# Mutating a nanobody against an IDEAL domain protein

The target was an IDEAL domain-containing protein from Bacillaceae. The binding site lay on its helices and combined nonpolar side chains with acidic and basic ones. The binder was a 125-residue nanobody. All structures and binding effects reported here were computed, not measured.

Target sequence: MKNEKSYTELMKARKMSKKVSVEAFMMNVYVQMIIDESLFHYHKNLLQEKIDSALDANDPSLFHLLSARYKKFLNDWGVAA

Starting nanobody: QVQLQESGGGLVQAGGSLRLSCAASGRTISTYVMGWFRQAPGKEREFVAAIAPGGYMTKYVDSVKGRFTISRDNSKNTVYLEMNSLKPEDTAVYYCGADSELGYGFRDEEDYDYWGQGTQVTVSS

Numbering is sequential along each chain, not by an antibody scheme. The nanobody's CDR2 loop sat around target D36, while CDR3 reached target H43, K72, F73, D76 and W77. Each mutant was built on the running best, initially the starting nanobody, and compared with it.

## G54F and R107P

Binder G54 (CDR2) made a backbone hydrogen bond to target D36. R107 (CDR3) lay against target D76, forming a salt bridge and a backbone hydrogen bond. The predicted verdict was strongly destabilizing for binding, and the mutant could not be docked reliably. Proline lacks both arginine's charge and a backbone NH, so the hold on D76 may have suffered.

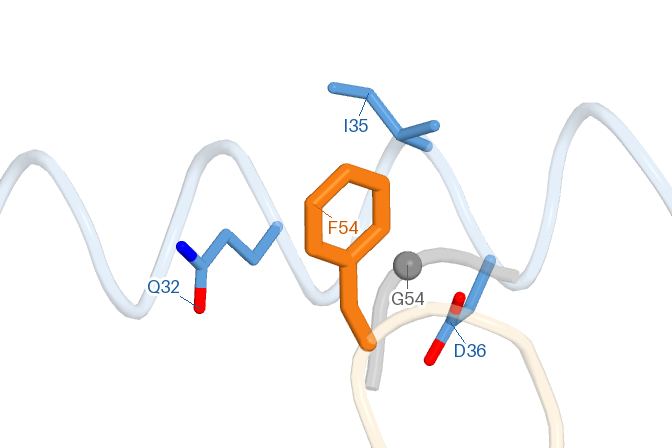
G54F near target Q32, I35 and D36, with the old side chain gray, the new one orange and target residues blue. Here and below, any dashes link polar atoms that lie close in one sampled model; only those that persist from model to model count as bonds in the text.

## G55F and Y104F

Binder G55 (CDR2) also bonded to target D36 through its backbone. Y104 (CDR3) touched target H43, F73 and W77, with a backbone bond to W77. With these mutations, the target was predicted to be held far more weakly. No dependable pose emerged. Y104F removed only a hydroxyl, making crowding at 55 the likelier, though unproven, cause.

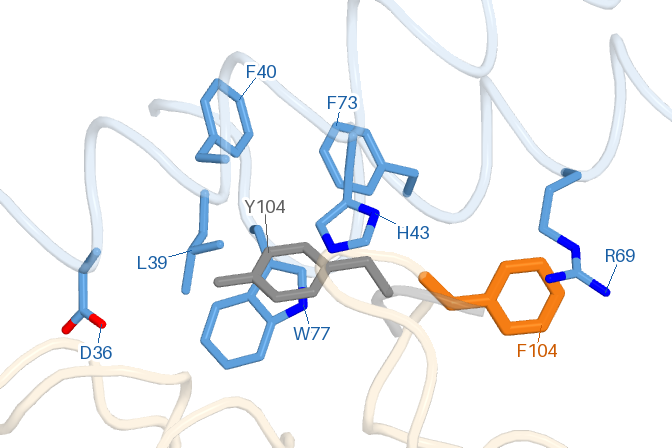
Y104F, laid onto the earlier pose, among target H43, F73 and W77.

## G54D and R107D

Aspartates replaced binder G54 and R107, the partners of target D36 and D76. Predicted affinity declined steeply from the running best. The binding mode was uncertain, but each new carboxylate would have faced an acidic residue, suggesting repulsion.

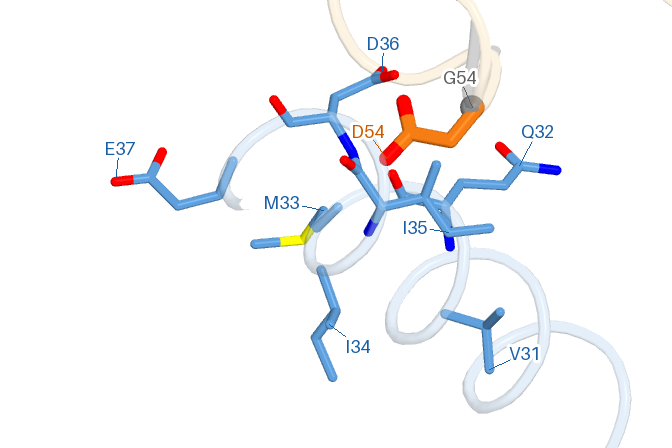
G54D, laid onto the earlier pose, near target D36 and E37.

## G54K and D108F

Binder G54 bonded to target D36, and D108 (CDR3) formed a salt bridge with target K72. The mutant showed much poorer predicted binding and had no trustworthy placement. Phenylalanine cannot make that salt bridge, which may have contributed.

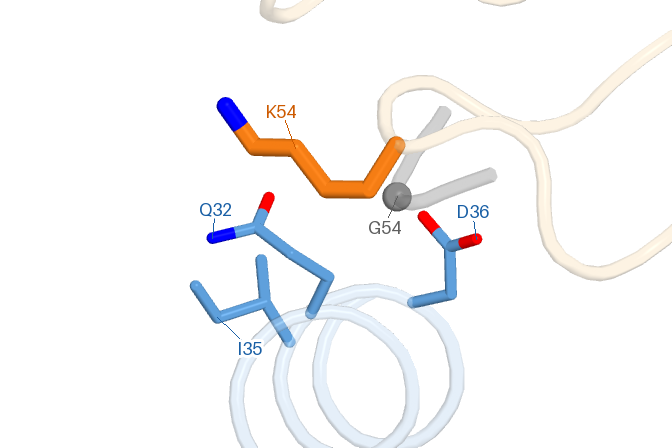
G54K near target Q32, I35 and D36.

## G54P and G105P

Prolines replaced binder G54, beside target D36, and G105 (CDR3), which grazed target D76 and W77. The pair was predicted to hurt binding badly, and its pose was unresolved. Proline restricts the backbone and cannot donate a hydrogen bond, so it plausibly disturbed either loop.

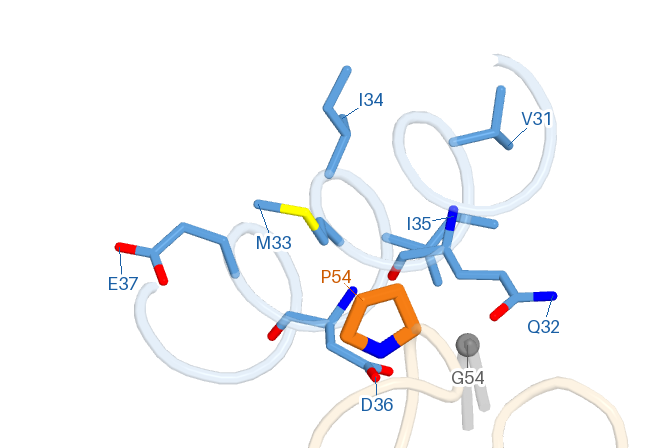
G54P, laid onto the earlier pose, near target Q32, I35 and D36.

## G55H and F106H

Binder G55 bonded to target D36. F106 (CDR3) rested on target D76 and W77, its backbone bonding to D76. The mutant was expected to bind far more weakly than the running best. It could not be positioned with confidence. Histidine may have been too bulky at 55 or too polar against W77.

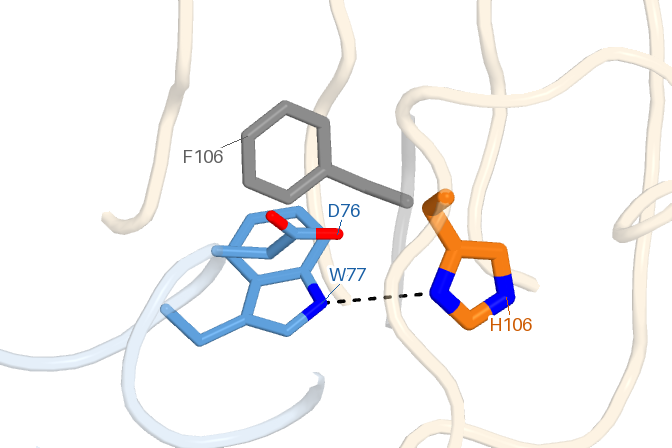
F106H beside target D76 and W77.

## G54K and G103P

Binder G54 bonded to target D36, while G103 (CDR3) only brushed target R69. The computed verdict was destabilizing for binding. K54 kept the backbone bond and touched target Q32, I35 and D36, and P103 met H43. Binder M57 and K59 gained contacts, but M57 lost its bond to D36 and A52 left W77. The added contacts apparently did not repay the disturbance of CDR2.

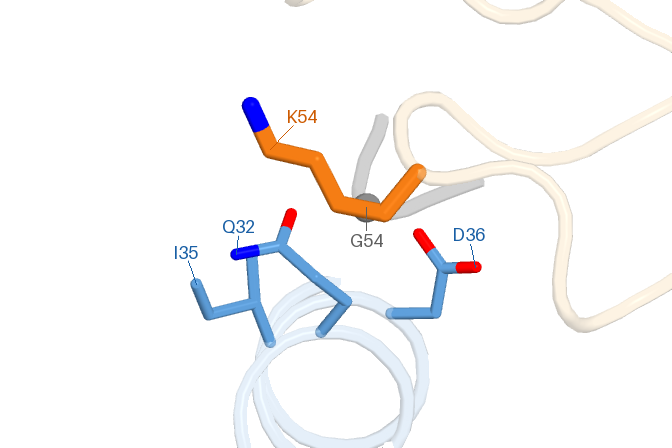
G54K against target Q32, I35 and D36.

## V33I and R107P

Binder V33 (CDR1) lay against target W77, and R107 paired with target D76. The target was predicted to be held much less tightly. P107 still touched D76 but had neither the salt bridge nor the backbone bond, a plausible cause. I33 scarcely reached W77, and binder K59 lost its contact there.

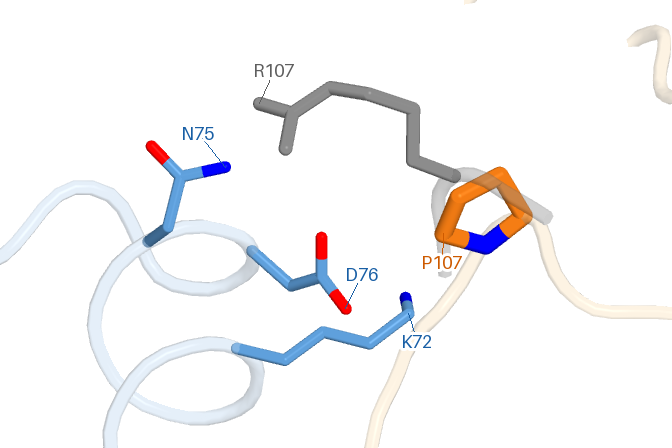
R107P near target K72, N75 and D76.

## Y56R and D108N

Binder Y56 (CDR2) covered target V29, Q32 and M33, with a backbone bond to D36. D108 paired with target K72. Computed affinity fell far below the running best, with no reliable pose. Losing the aromatic ring, the negative charge or both could have been responsible.

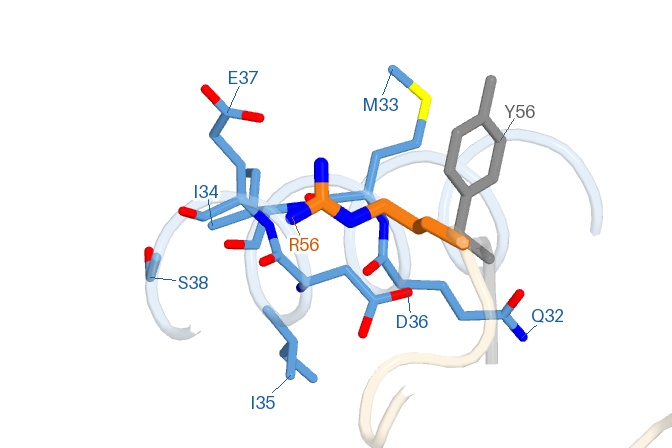
Y56R, laid onto the earlier pose, near target Q32, M33 and D36.

## Y56D and F106Y

Binder Y56 lay over target V29, Q32 and M33, and F106 over target D76 and W77. The mutant showed poorer predicted binding. Y106 kept its contacts and added a hydrogen bond to the D76 backbone, and binder L102 gained one to H43. D56 kept its backbone bond but lost V29 and brought negative charge close to D36, which probably outweighed those gains.

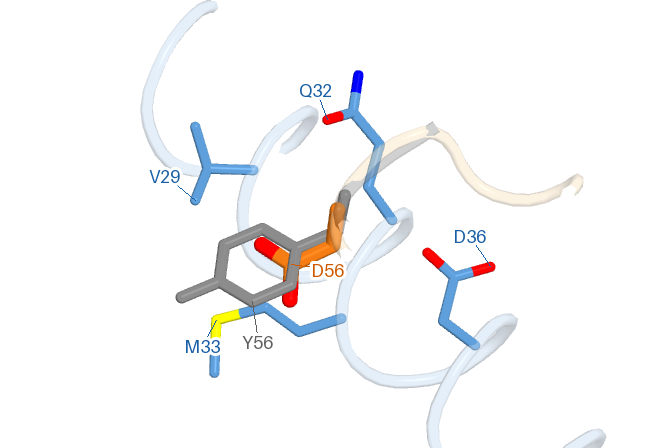
Y56D beside target V29, Q32, M33 and D36.

## G54L and G55D

Both binder glycines that bonded to target D36 were replaced. This was predicted to harm binding severely. The pose shifted and both bonds disappeared: L54 touched target L39, and D55 hardly reached D36. Binder A52, P53 and Y56 lost contacts, though Y56 and Y104 found new ones. The altered turn seemingly no longer fitted around D36.

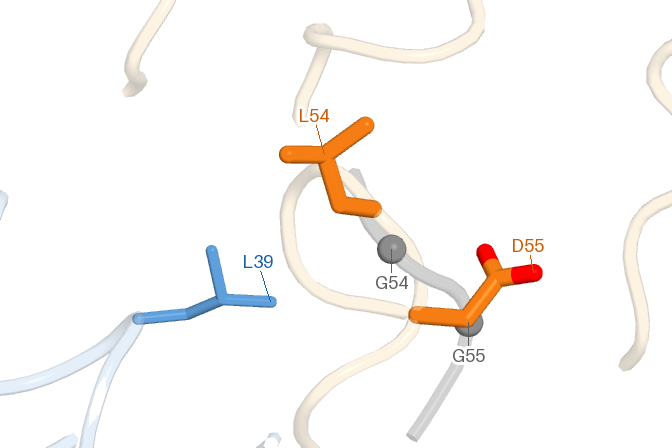
G54L and G55D near target L39, with the old binder laid onto the new pose.

## G54R and Y56P

Binder G54 and Y56 both made backbone bonds to target D36, and Y56 also covered V29, Q32 and M33. Weaker binding than the running best was expected. R54 kept its bond and touched Q32, I35 and D36. P56 kept the packing but, lacking an NH, lost its bond. Binder M57 also left D36, and A52 left W77. The thinner network around D36 was the likely cost.

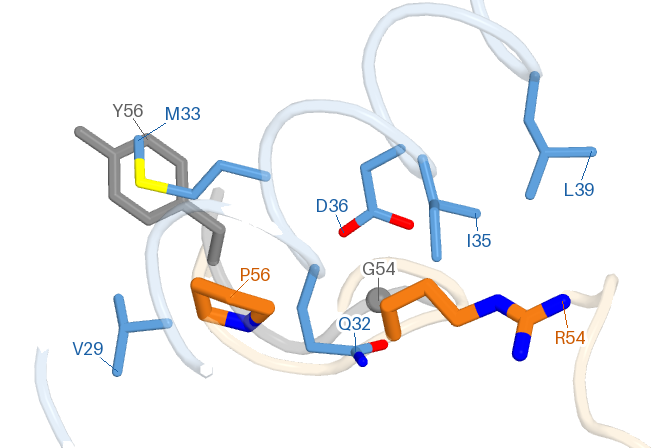
Y56P and G54R among target V29, Q32, M33, I35, D36 and L39.

## D99T and L102F

In binder CDR3, D99 had no steady target contact and L102 only skimmed target K50. The predicted verdict was stabilizing for binding, and this mutant became the running best. F102 nestled among target L39, F40, H43, F73 and W77, with a backbone bond to W77, while T99 made no lasting contact. Burying a ring in this largely aromatic patch probably explained the gain, although neither mutation was tested alone.

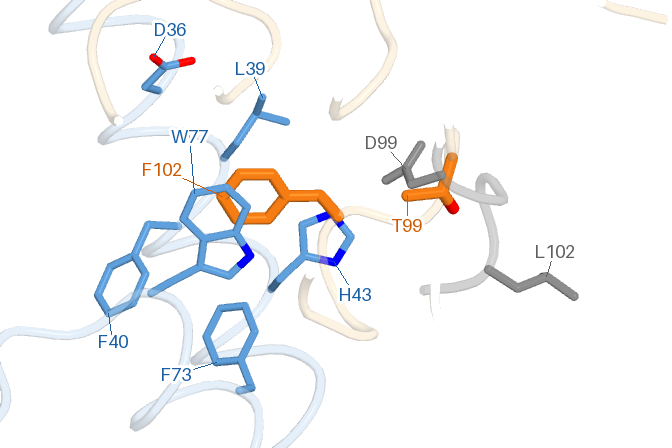
L102F and D99T with target L39, F40, H43, F73 and W77, the old binder laid onto the new pose.

## G54Y and M57D

Binder G54 and M57 (CDR2) made backbone bonds to target D36, and M57 also rested on D36 and W77. The mutant was predicted to hold the target far more weakly. Both bonds survived, and Y54 touched Q32, I35 and L39. D57 still met W77 but no longer leaned on D36. A carboxylate probably suited this acidic and aromatic spot poorly, and Y54 may have strained the turn.

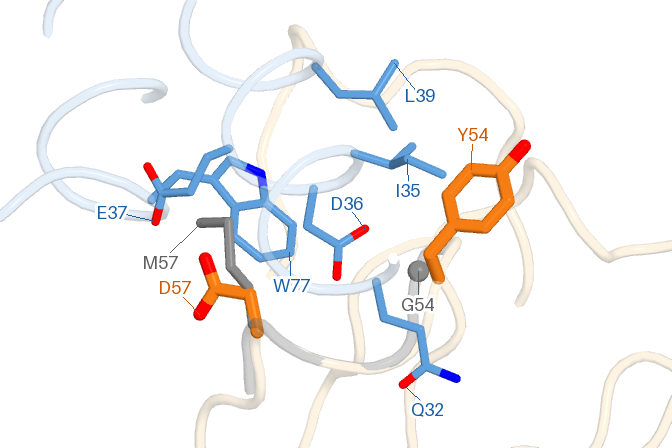
G54Y and M57D near target Q32, I35, D36, L39 and W77.

## V33I and E101Y

Binder V33 touched target W77, and E101 (CDR3) had no persistent contact. Predicted affinity improved on the running best, and both mutations were carried forward. I33 only grazed W77, Y101 made no steady contact, and binder R107 gained a hydrogen bond to the target D76 backbone. These contacts did not clearly explain the gain. The result did suggest that R107P had been the main liability in the earlier V33I mutant.

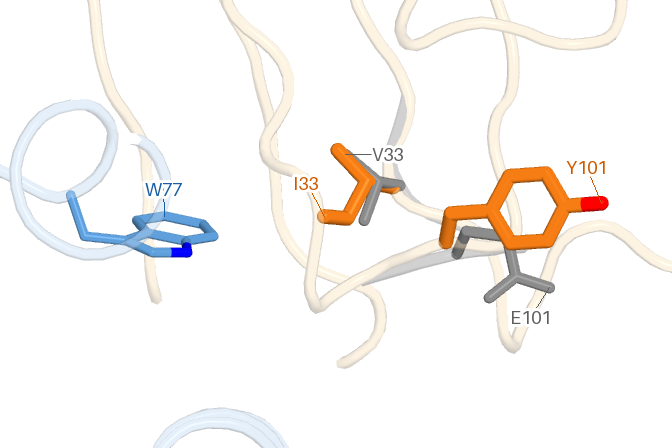
V33I and E101Y, shown with target W77.

## G55N and F102W

Binder G55 bonded to target D36, and F102 occupied the patch formed by target L39, F40, H43, F73 and W77. The mutant showed far poorer computed binding. N55 kept the backbone bond, but W102 lost F73. Binder M57 traded F40 for E37, and R107 lost its newly gained bond. The larger ring may have fitted badly, though N55 could share the blame.

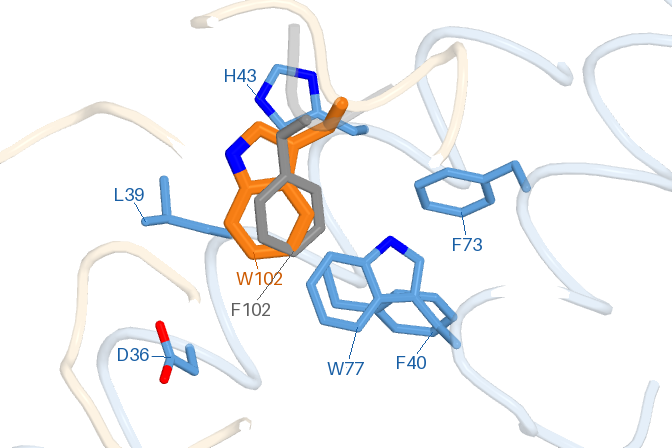
F102W among target L39, F40, H43, F73 and W77.

## G54F and R107P with I33, T99, Y101 and F102

Binder G54 still bonded to target D36, and R107 hydrogen-bonded to and lay against target D76. The pair was again predicted to hurt binding greatly, and no credible pose was found. F102 evidently could not compensate for altering both sites.

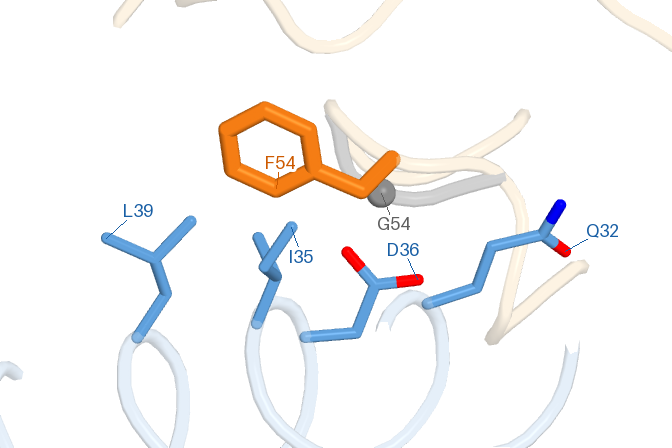
G54F, laid onto the earlier pose, near target Q32, I35, D36 and L39.

## G54Y and D108E

Binder G54 bonded to target D36, and D108 paired with target K72. The mutant was expected to bind much more weakly than the running best. Y54 kept the backbone bond and touched Q32 and I35. E108 touched K72 without forming the salt bridge, suggesting that side-chain length mattered as well as charge, although Y54 may also have contributed.

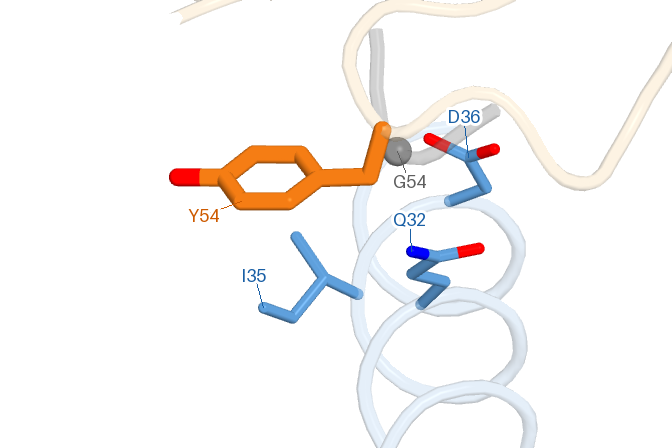
G54Y against target Q32, I35 and D36.

## The final design

The best design carried V33I, D99T, E101Y and L102F. It was predicted to bind far better than the start, with moderate confidence in the modelled interface.

Final nanobody: QVQLQESGGGLVQAGGSLRLSCAASGRTISTYIMGWFRQAPGKEREFVAAIAPGGYMTKYVDSVKGRFTISRDNSKNTVYLEMNSLKPEDTAVYYCGATSYFGYGFRDEEDYDYWGQGTQVTVSS

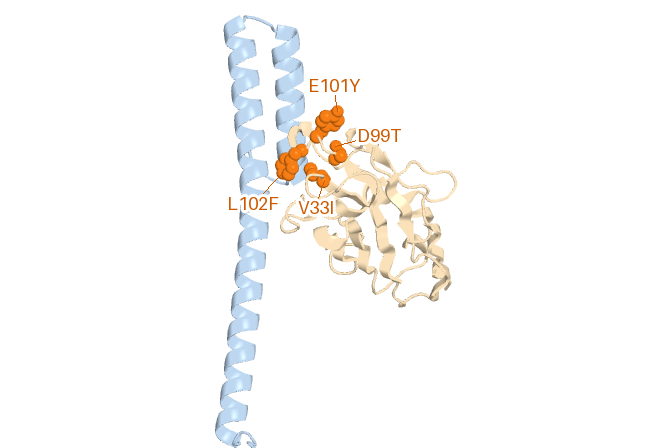
The final complex, with the target pale blue, the binder pale orange and side chains differing from the start as orange spheres.

## What the target wants from a binder

Because mutations came in pairs, these preferences remain inferences. Around target D36, the predictions favored backbone hydrogen bonds from binder residues 54 to 57. That meant glycines at 54 and 55, tyrosine at 56 against target Q32 and M33, and methionine at 57 against F40 and W77. Every mutant replacing either glycine fared worse, even when it added contacts.

In the patch of target L39, F40, H43, F73 and W77, the predictions favored phenylalanine at binder 102 over leucine or tryptophan. Nearby, they favored keeping the aromatic F106 against target D76 and W77, R107 bonded to D76, and Y104, which ended up beside R69. Aspartates at 108 and 111 supplied the salt bridges to target K72.

The predictions argued against bulk in the CDR2 turn, acidic side chains near target D36 or D76, prolines where the backbone donates a hydrogen bond, and any change that broke the D108 salt bridge.